User: The target is a DUF2185 domain-containing protein from Mesorhizobium, possibly just one domain of it.

Target sequence: MDEWKFKDPKNLAVISTRKIFSGGGWIAYASHDADDESWQFYGDEAEIDHDDLILVGLFEVVELDETVAQLADLPLGWHARRDTKNSPWRRSKKPPQPPEMELS

Starting nanobody: QWQLVESGGGLVQAGGSLRLSCTASGFTFPIKVRGWYRQTAGNEREWVALIFASGILFYADSVKGRFTISRDNAKNTVYLQMNSLKPEDTAVYYCTAAKGTNVFDQDALYWGQGTPVTVSS

Backbone model:
């Protein structure tokens, strides 16, 4: 609808994947990162292919999957996962993680 | 006072190469994203290559495979290696820095003075 739920601007550059946006994938994971105050959105893949990463506006993610708006109040340093496209989001605080978990 | 000092532009024939450099100094905050934008005649500035503090790299489709962004943290310098240059790469290239990932909001960026690059056919 017209009401923007996030504190972040609509055009905030966020990280996602080509598979989600053009390859038939779906969003299984969202992270609200404390270090840069931005977001990452990934599928259900066990490992992230660096060549599959894209920059998109936060608005584009919400247009792709409106359930992302449910995470608008996810605190900095938290992430959310779900088992299927239709499952509820499960939120938790991120533990400290080595950077290599994010890159292949 | 912060500075972004660019160098390395100029005139080159199509198929040639150039390497741009940008040294940052005087910033009172951690820079989250460094990068290069360009402005071709009659167009708005567009991002070309970005390097996040995490090491993640992004390239515009028009330059992917031809341009390489890299950094030397000891010198606080980022580089843009431009290979296989085409006349359509002719532009003013701007070094940029961002406190956050608001790279699509150009008013939120810190801009160098710009370095002209001309690629002759």
């Amino acid at each position: 609808m017209d009401e923007w739920k996030f504190k972040d601007p609509k055009n905030l550059a966020v990280i996602s994947t080509r598979k989600i946006f053009s390859g038939g994938g779906w969003i299984a994971y969202a992270s609200h990162d404390a270090d840069d105050e931005s977001w990452q959105f990934y599928g259900d893949e066990a490992e992230i292919d660096h060549d599959d990463l894209i920059l998109v506006g936060l608005f584009e993610v919400v247009e792709l999957d409106e359930t992302v708006a449910q995470l608008a109040d996810l605190p900095l340093g938290w992430h959310a996962r779900r088992d299927t496209k239709n499952s509820p989001w499960r939120r938790s605080k991120k533990p400290p993680q080595p950077p290599e978990m994010e890159l292949s | 006072q912060w500075q972004l000092v660019e160098s390395g532009g100029g005139l080159v024939q199509a198929g040639g190469s150039l390497r741009l450099s940008c040294t940052a100094s005087g910033f009172t905050f951690p820079i989250k994203v460094r990068g290069w934008y360009r402005q071709t005649a009659g167009n708005e500035r567009e991002w070309v290559a970005l390097i996040f503090a995490s090491g993640i790299l992004f390239y515009a489709d028009s330059v992917k495979g031809r341009f390489t962004i890299s950094r030397d943290n000891a010198k606080n310098t980022v580089y843009l290696q431009m290979n296989s240059l085409k006349p359509e790469d002719t532009a003013v290239y701007y070094c940029t820095a961002a406190k956050g990932t608001n790279v699509f909001d150009q008013d939120a960026l810190y801009w160098g003075q710009g370095t002209p690059v001309t690629v002759s056919s």

Where is the site?

Model: It spans strands carrying the target's Ala13, Ile15 and Leu53 through Gly57, plus an acidic stretch, Asp35 to Glu37. The binder's Phe52, Ile56 and Phe58 in CDR2 and Phe104 in CDR3 meet the strands, while its Lys32 pairs with target Asp35 and Asp36. Numbering is sequential along each chain, not an antibody scheme. All structures and binding outcomes here are computed, not measured.

User: Is changing the binder's leucine 50 to phenylalanine expected to enhance or reduce affinity? The leucine only grazes target Leu55.

Model: It is expected to enhance it, so this variant becomes the baseline. The ring rests against Leu55, probably filling space that leucine leaves open. Elsewhere, binder Asn102 meets target Leu12, while binder Thr101 loses target Ser38.

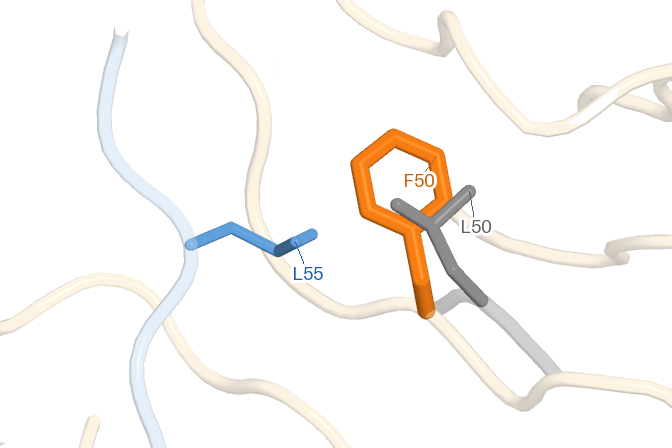
Leucine 50 to phenylalanine beside target Leu55, with the old side chain gray, the new one orange and the target blue. Here and below, any dashes link polar atoms that lie close in one sampled model; the discussion ignores those that don't recur across predictions.

User: If we change that phenylalanine 50 to tyrosine, next to target Leu55, do we lose affinity?

Model: Yes, predicted affinity falls sharply. No reliable bound arrangement emerges, but the added hydroxyl may be costly to bury against a nonpolar surface.

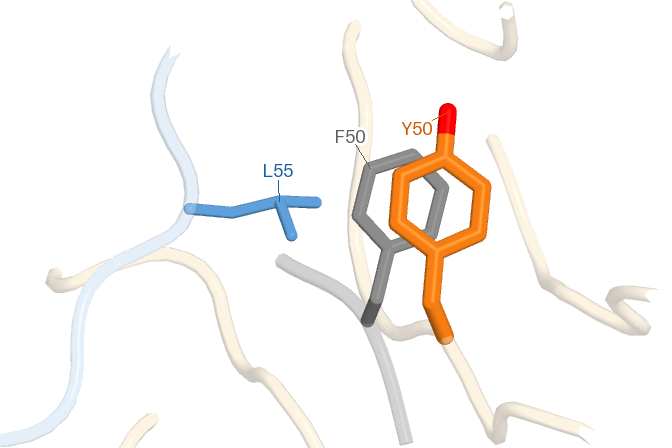
Phenylalanine 50 to tyrosine, beside target Leu55.

User: Rate threonine 101 to isoleucine. The threonine currently leans on target Asp36.

Model: Harmful, by prediction. Isoleucine touches target Asp36 and Ser38, polar neighbours that probably suit a small hydroxyl-bearing residue better.

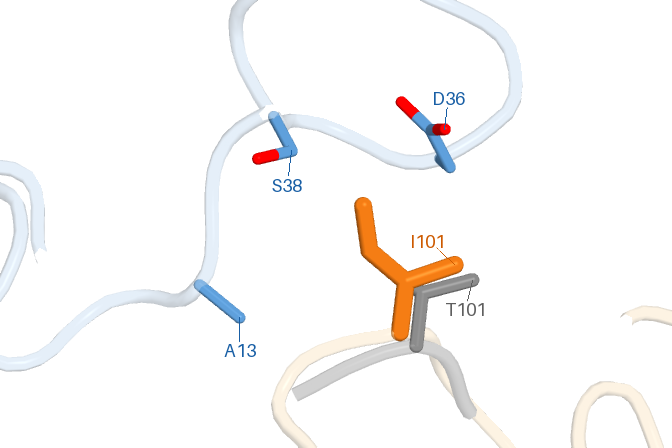
Threonine 101 to isoleucine, with target Ala13, Asp36 and Ser38.

User: How does a variant combining proline 30 to lysine, phenylalanine 50 to leucine, leucine 57 to tyrosine and glycine 100 to arginine rank? Of the old residues, only Phe50 has a steady contact, with target Leu55.

Model: Above the baseline in predicted binding, so all four changes carry forward. The pose shifts. Arg100 forms a salt bridge with target Asp8 and a hydrogen bond to the target's Glu37 backbone. Tyr57 lies against target His50, with a backbone hydrogen bond. Lys30 and Leu50 only brush target Asp35 and Leu55, respectively. Binder Thr101 gains hydrogen bonds to target Ala13 and Ser38. Positive charge plausibly suits this acidic surface, but no single change can take the credit.

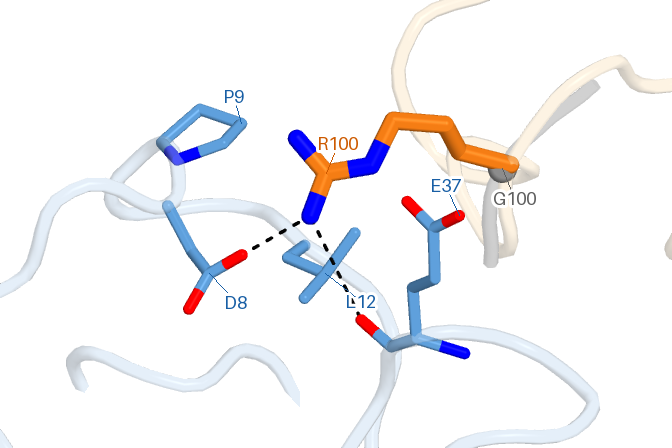
Glycine 100 to arginine, with the old binder laid onto the new pose, near target Asp8, Pro9, Leu12 and Glu37.

User: Take leucine 50 to valine, phenylalanine 58 to tryptophan, arginine 100 to glutamine and asparagine 102 to aspartate. Phe58 covers target Ile15, Leu53, Ile54 and Leu55, Arg100 pairs with target Asp8, and the others make glancing contact. Does this variant retain less affinity?

Model: Yes, far less is predicted, with no dependable pose. Removing positive charge and adding negative charge may hurt near an acidic target, though the causes cannot be separated.

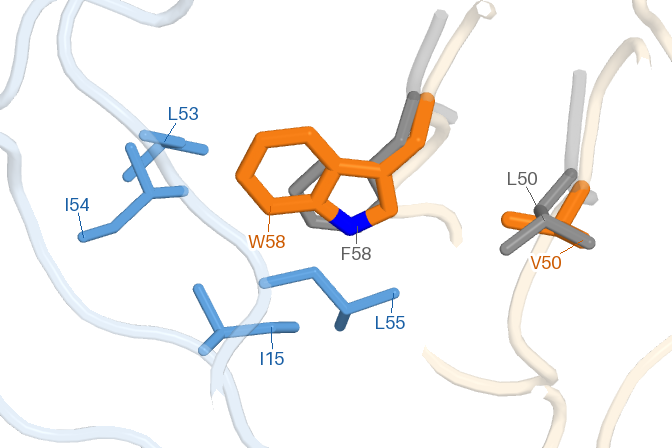
Phenylalanine 58 to tryptophan and leucine 50 to valine, with target Ile15, Leu53, Ile54 and Leu55.

User: Tell me whether phenylalanine 104 to glutamine affects binding. The ring lies across target Ala13, Leu55, Val56 and Gly57.

Model: It seems to: modelled binding weakens greatly, and the binder cannot be placed with confidence. A polar amide is probably a poor cover for this nonpolar patch.

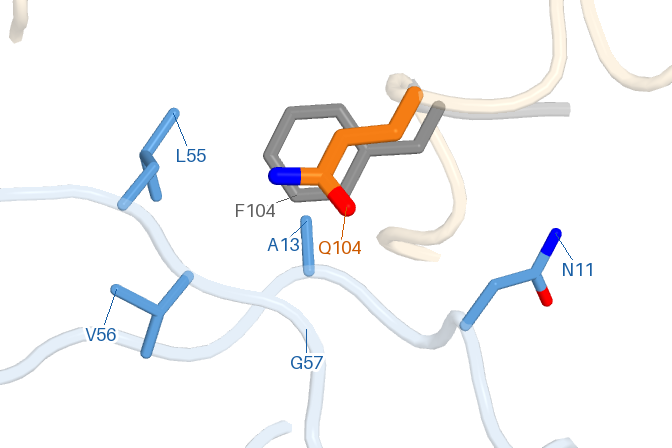
Phenylalanine 104 to glutamine, with target Ala13, Leu55, Val56 and Gly57.

User: Are serine 54 to proline, phenylalanine 58 to methionine, threonine 101 to valine and asparagine 102 to isoleucine together expected to enhance or reduce affinity? Phe58 covers the strands, Thr101 bonds to target Ala13 and Ser38, and the others hardly touch.

Model: They are expected to reduce it severely, leaving no trustworthy pose. Losing the ring or the threonine hydroxyl could contribute, as could proline's constraint on the loop.

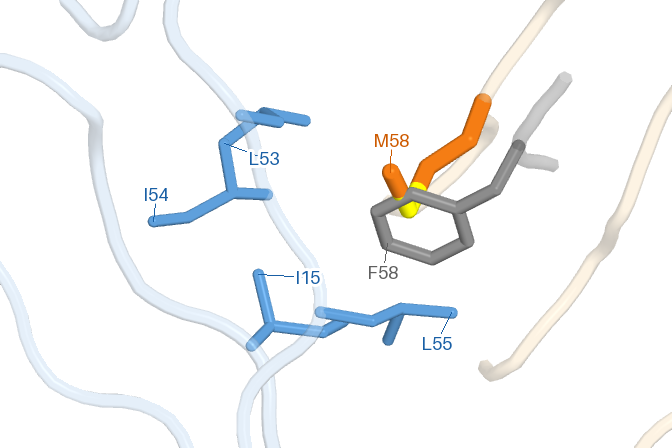
Phenylalanine 58 to methionine, with target Ile15, Leu53, Ile54 and Leu55.

User: If we change aspartate 107 to glycine, do we lose affinity? The aspartate has no lasting target contact.

Model: No, predicted affinity is about the same. Glycine makes no steady contact either, which probably explains the tolerance. The baseline keeps Asp107.

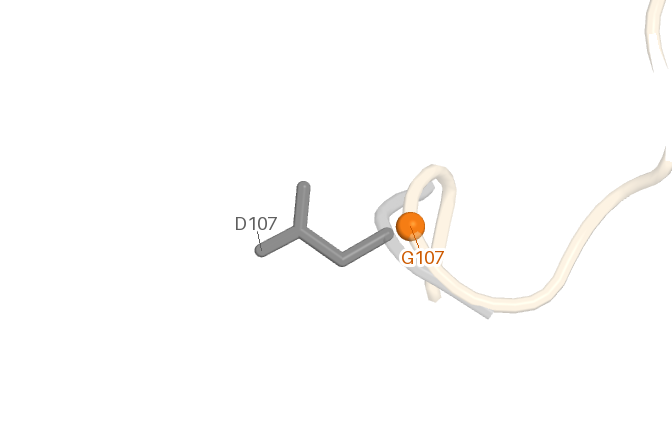
Aspartate 107 to glycine, with no target residue close enough to draw.

User: Rate threonine 101 to leucine. Threonine touches target Asp36 and hydrogen-bonds to target Ser38 and the Ala13 backbone.

Model: Very harmful, the prediction suggests. Leucine keeps the packing and the bond between backbones, but the side-chain hydrogen bonds vanish, and binder Arg100 loses its bond to target Glu37. As with isoleucine, a larger, greasy residue seems unsuitable here.

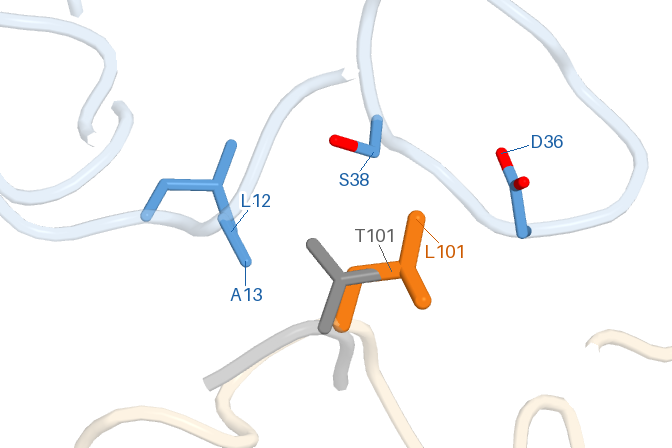
Threonine 101 to leucine, with target Leu12, Ala13, Asp36 and Ser38.

User: How should we rank phenylalanine 58 to tryptophan, arginine 100 to serine, asparagine 102 to aspartate and valine 103 to threonine together? Phe58 sits on the strands, Arg100 reaches target Asp8 and Glu37, and the others skim the surface.

Model: Far below the baseline in computed binding, without a convincing pose. The bulkier ring and the more negative CDR3 are both suspects.

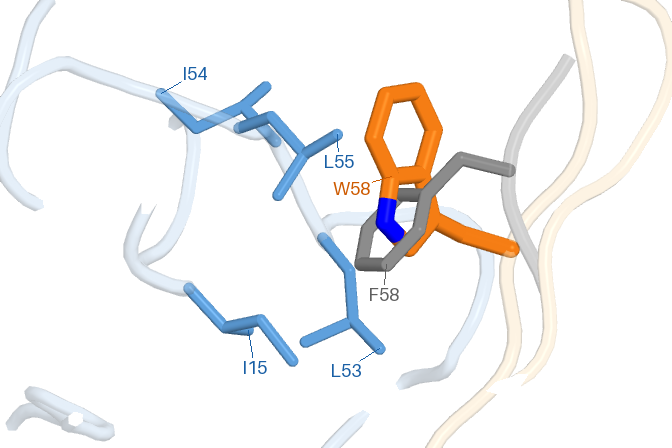
Phenylalanine 58 to tryptophan, with target Ile15, Leu53, Ile54 and Leu55.

User: Does phenylalanine 104 to methionine retain less affinity? It replaces the ring over target Ala13 and Leu55 through Gly57.

Model: Yes, it is predicted to retain much less. Methionine scarcely reaches Leu55, so hydrophobicity alone appears insufficient. New contacts elsewhere, including binder Lys30 with target Asp35, do not compensate.

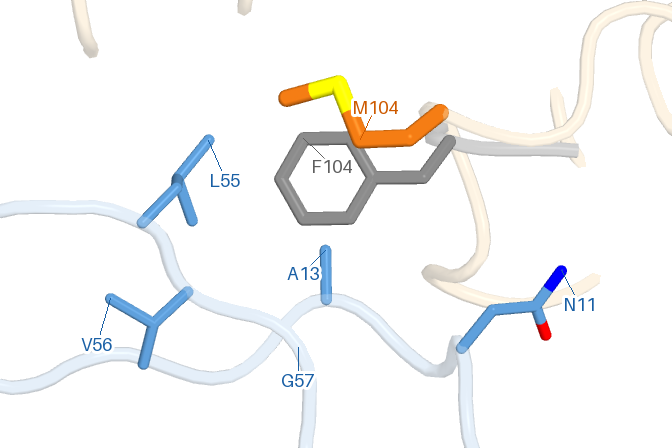
Phenylalanine 104 to methionine, with target Ala13, Leu55, Val56 and Gly57.

User: Tell me whether phenylalanine 52 to leucine affects binding. This ring rests on target Leu55.

Model: It seems to: predicted binding weakens greatly. Leucine contacts target Ile15 instead, and probably lacks the breadth to cover Leu55 too.

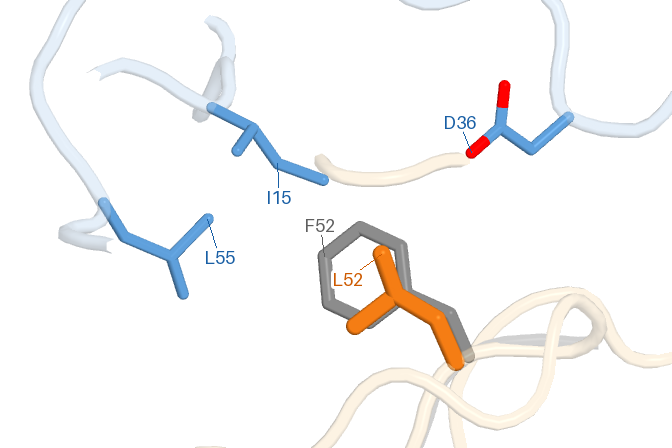
Phenylalanine 52 to leucine, with target Ile15, Asp36 and Leu55.

User: Back at the ring covering target Ala13 and Leu55 through Gly57, is phenylalanine 104 to leucine expected to enhance or reduce affinity?

Model: A large reduction is expected. Leucine makes no stable target contact. Together with glutamine and methionine, this suggests the patch needs a broad, flat ring.

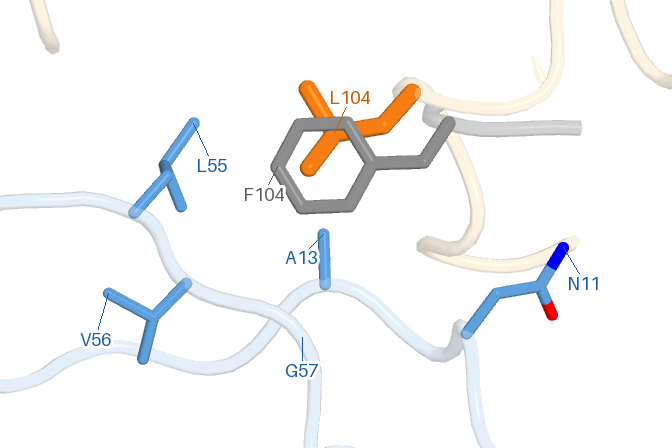
Phenylalanine 104 to leucine, with target Ala13, Leu55, Val56 and Gly57.

User: If we change phenylalanine 52 to lysine, replacing its ring on target Leu55, do we lose affinity?

Model: Yes, computed affinity drops steeply. Lysine touches target Ile15 and forms a salt bridge with target Asp36, but leaves Leu55, and binder Thr101 loses its bonds to target Ala13. A charge pair apparently cannot replace the aromatic packing.

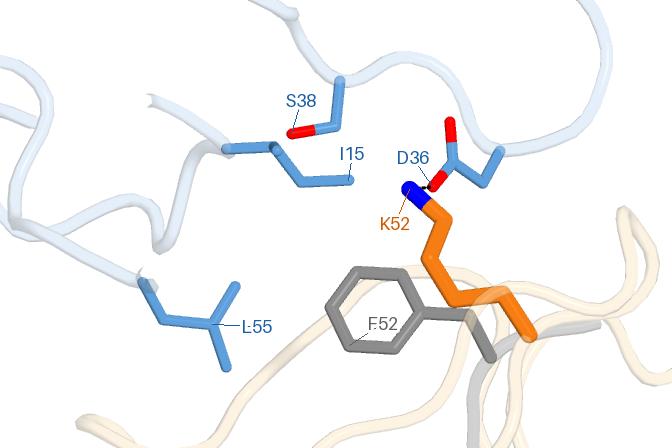
Phenylalanine 52 to lysine, with target Ile15, Asp36, Ser38 and Leu55.

User: Rate lysine 32 to histidine, isoleucine 56 to tyrosine, tyrosine 57 to asparagine and threonine 101 to tyrosine together. The first three touch target Asp36, Ile15 and His50, respectively, and Thr101 bonds to target Ala13 and Ser38.

Model: Very harmful, by prediction. His32 bonds to the target's Asp35 backbone, Tyr56 meets target Ile15, His50 and Leu53, and Tyr101 bonds to target Asp36. However, Asn57 has no steady partner, and threonine's side-chain bonds disappear. Those losses may outweigh the gains, though no change is isolated.

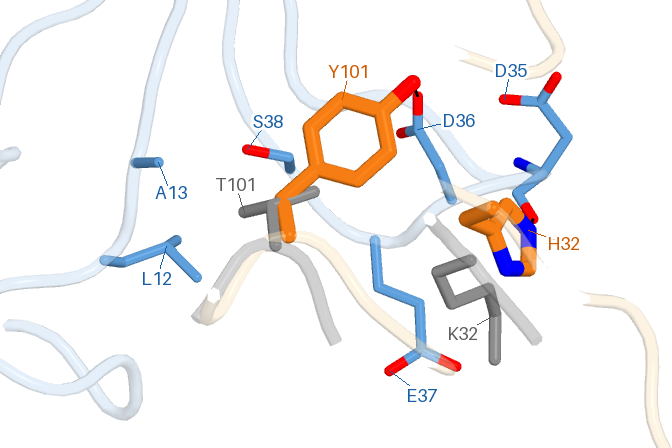
Threonine 101 to tyrosine and lysine 32 to histidine, with target Ala13 and Asp35 through Ser38.

User: How does phenylalanine 58 to tryptophan rank alone? The phenylalanine contacts target Ile15, Leu53, Ile54 and Leu55.

Model: Far below the baseline in predicted binding. Tryptophan touches the same residues, so those contacts do not explain it. Binder Asp61 loses a salt bridge with target Arg18, perhaps because the larger ring alters the fit.

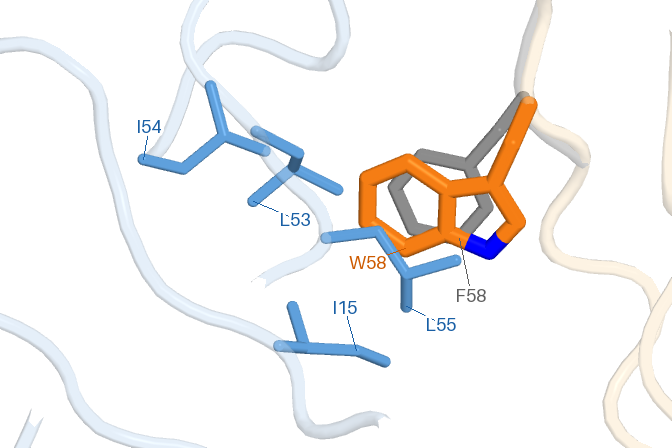
Phenylalanine 58 to tryptophan, with target Ile15, Leu53, Ile54 and Leu55.

User: Does alanine 98 to glycine retain less affinity? The alanine has no steady target contact.

Model: No, it is predicted to hold more, and becomes the baseline. Glycine also stays off the target, but binder Lys30 gains a hydrogen bond to the target's Asp35 backbone, and binder Lys32 a salt bridge with target Glu37. Removing the methyl group may let the loops settle more favorably.

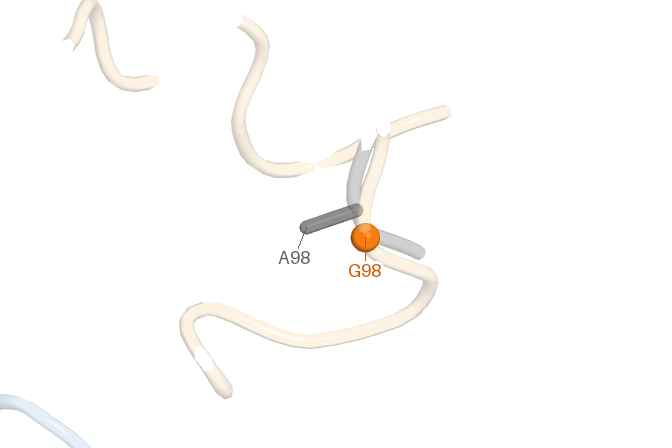
Alanine 98 to glycine, with no target residue close enough to draw.

User: Which design is best overall?

Model: The one carrying proline 30 to lysine, leucine 57 to tyrosine, alanine 98 to glycine and glycine 100 to arginine. Its predicted binding is far better than the start's, with a confidently modelled interface.

Final sequence: QWQLVESGGGLVQAGGSLRLSCTASGFTFKIKVRGWYRQTAGNEREWVALIFASGIYFYADSVKGRFTISRDNAKNTVYLQMNSLKPEDTAVYYCTAGKRTNVFDQDALYWGQGTPVTVSS

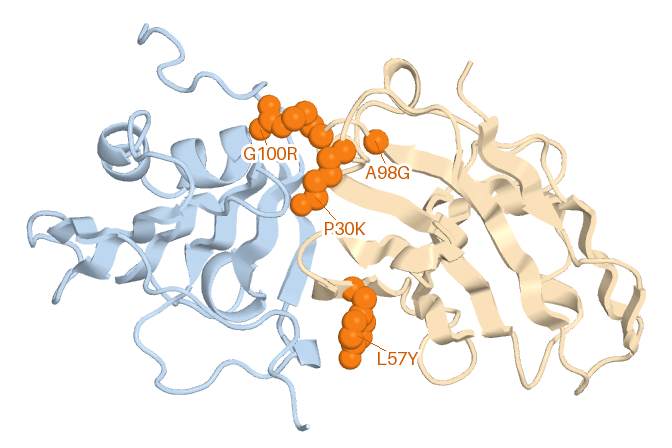
The whole final complex, target pale blue and binder pale orange, with side chains that differ from the start as orange spheres.

User: What does this target want from a binder?

Model: The predictions favor phenylalanines at binder positions 52, 58 and 104, gathered around target Leu55. Beside them, they favor the small, polar Thr101, bonding to target Ala13 and Ser38.

Around that core, the best design sets Lys30, Lys32 and Arg100 against the target's acidic residues and Tyr57 against target His50, although their individual contributions are unresolved. Glycine at binder position 98 seems to help indirectly.

The predictions argue against nonaromatic replacements at 52 or 104, tryptophan at 58 and larger hydrophobic residues at 101. Position 50 accepts leucine or phenylalanine, but tyrosine is best avoided.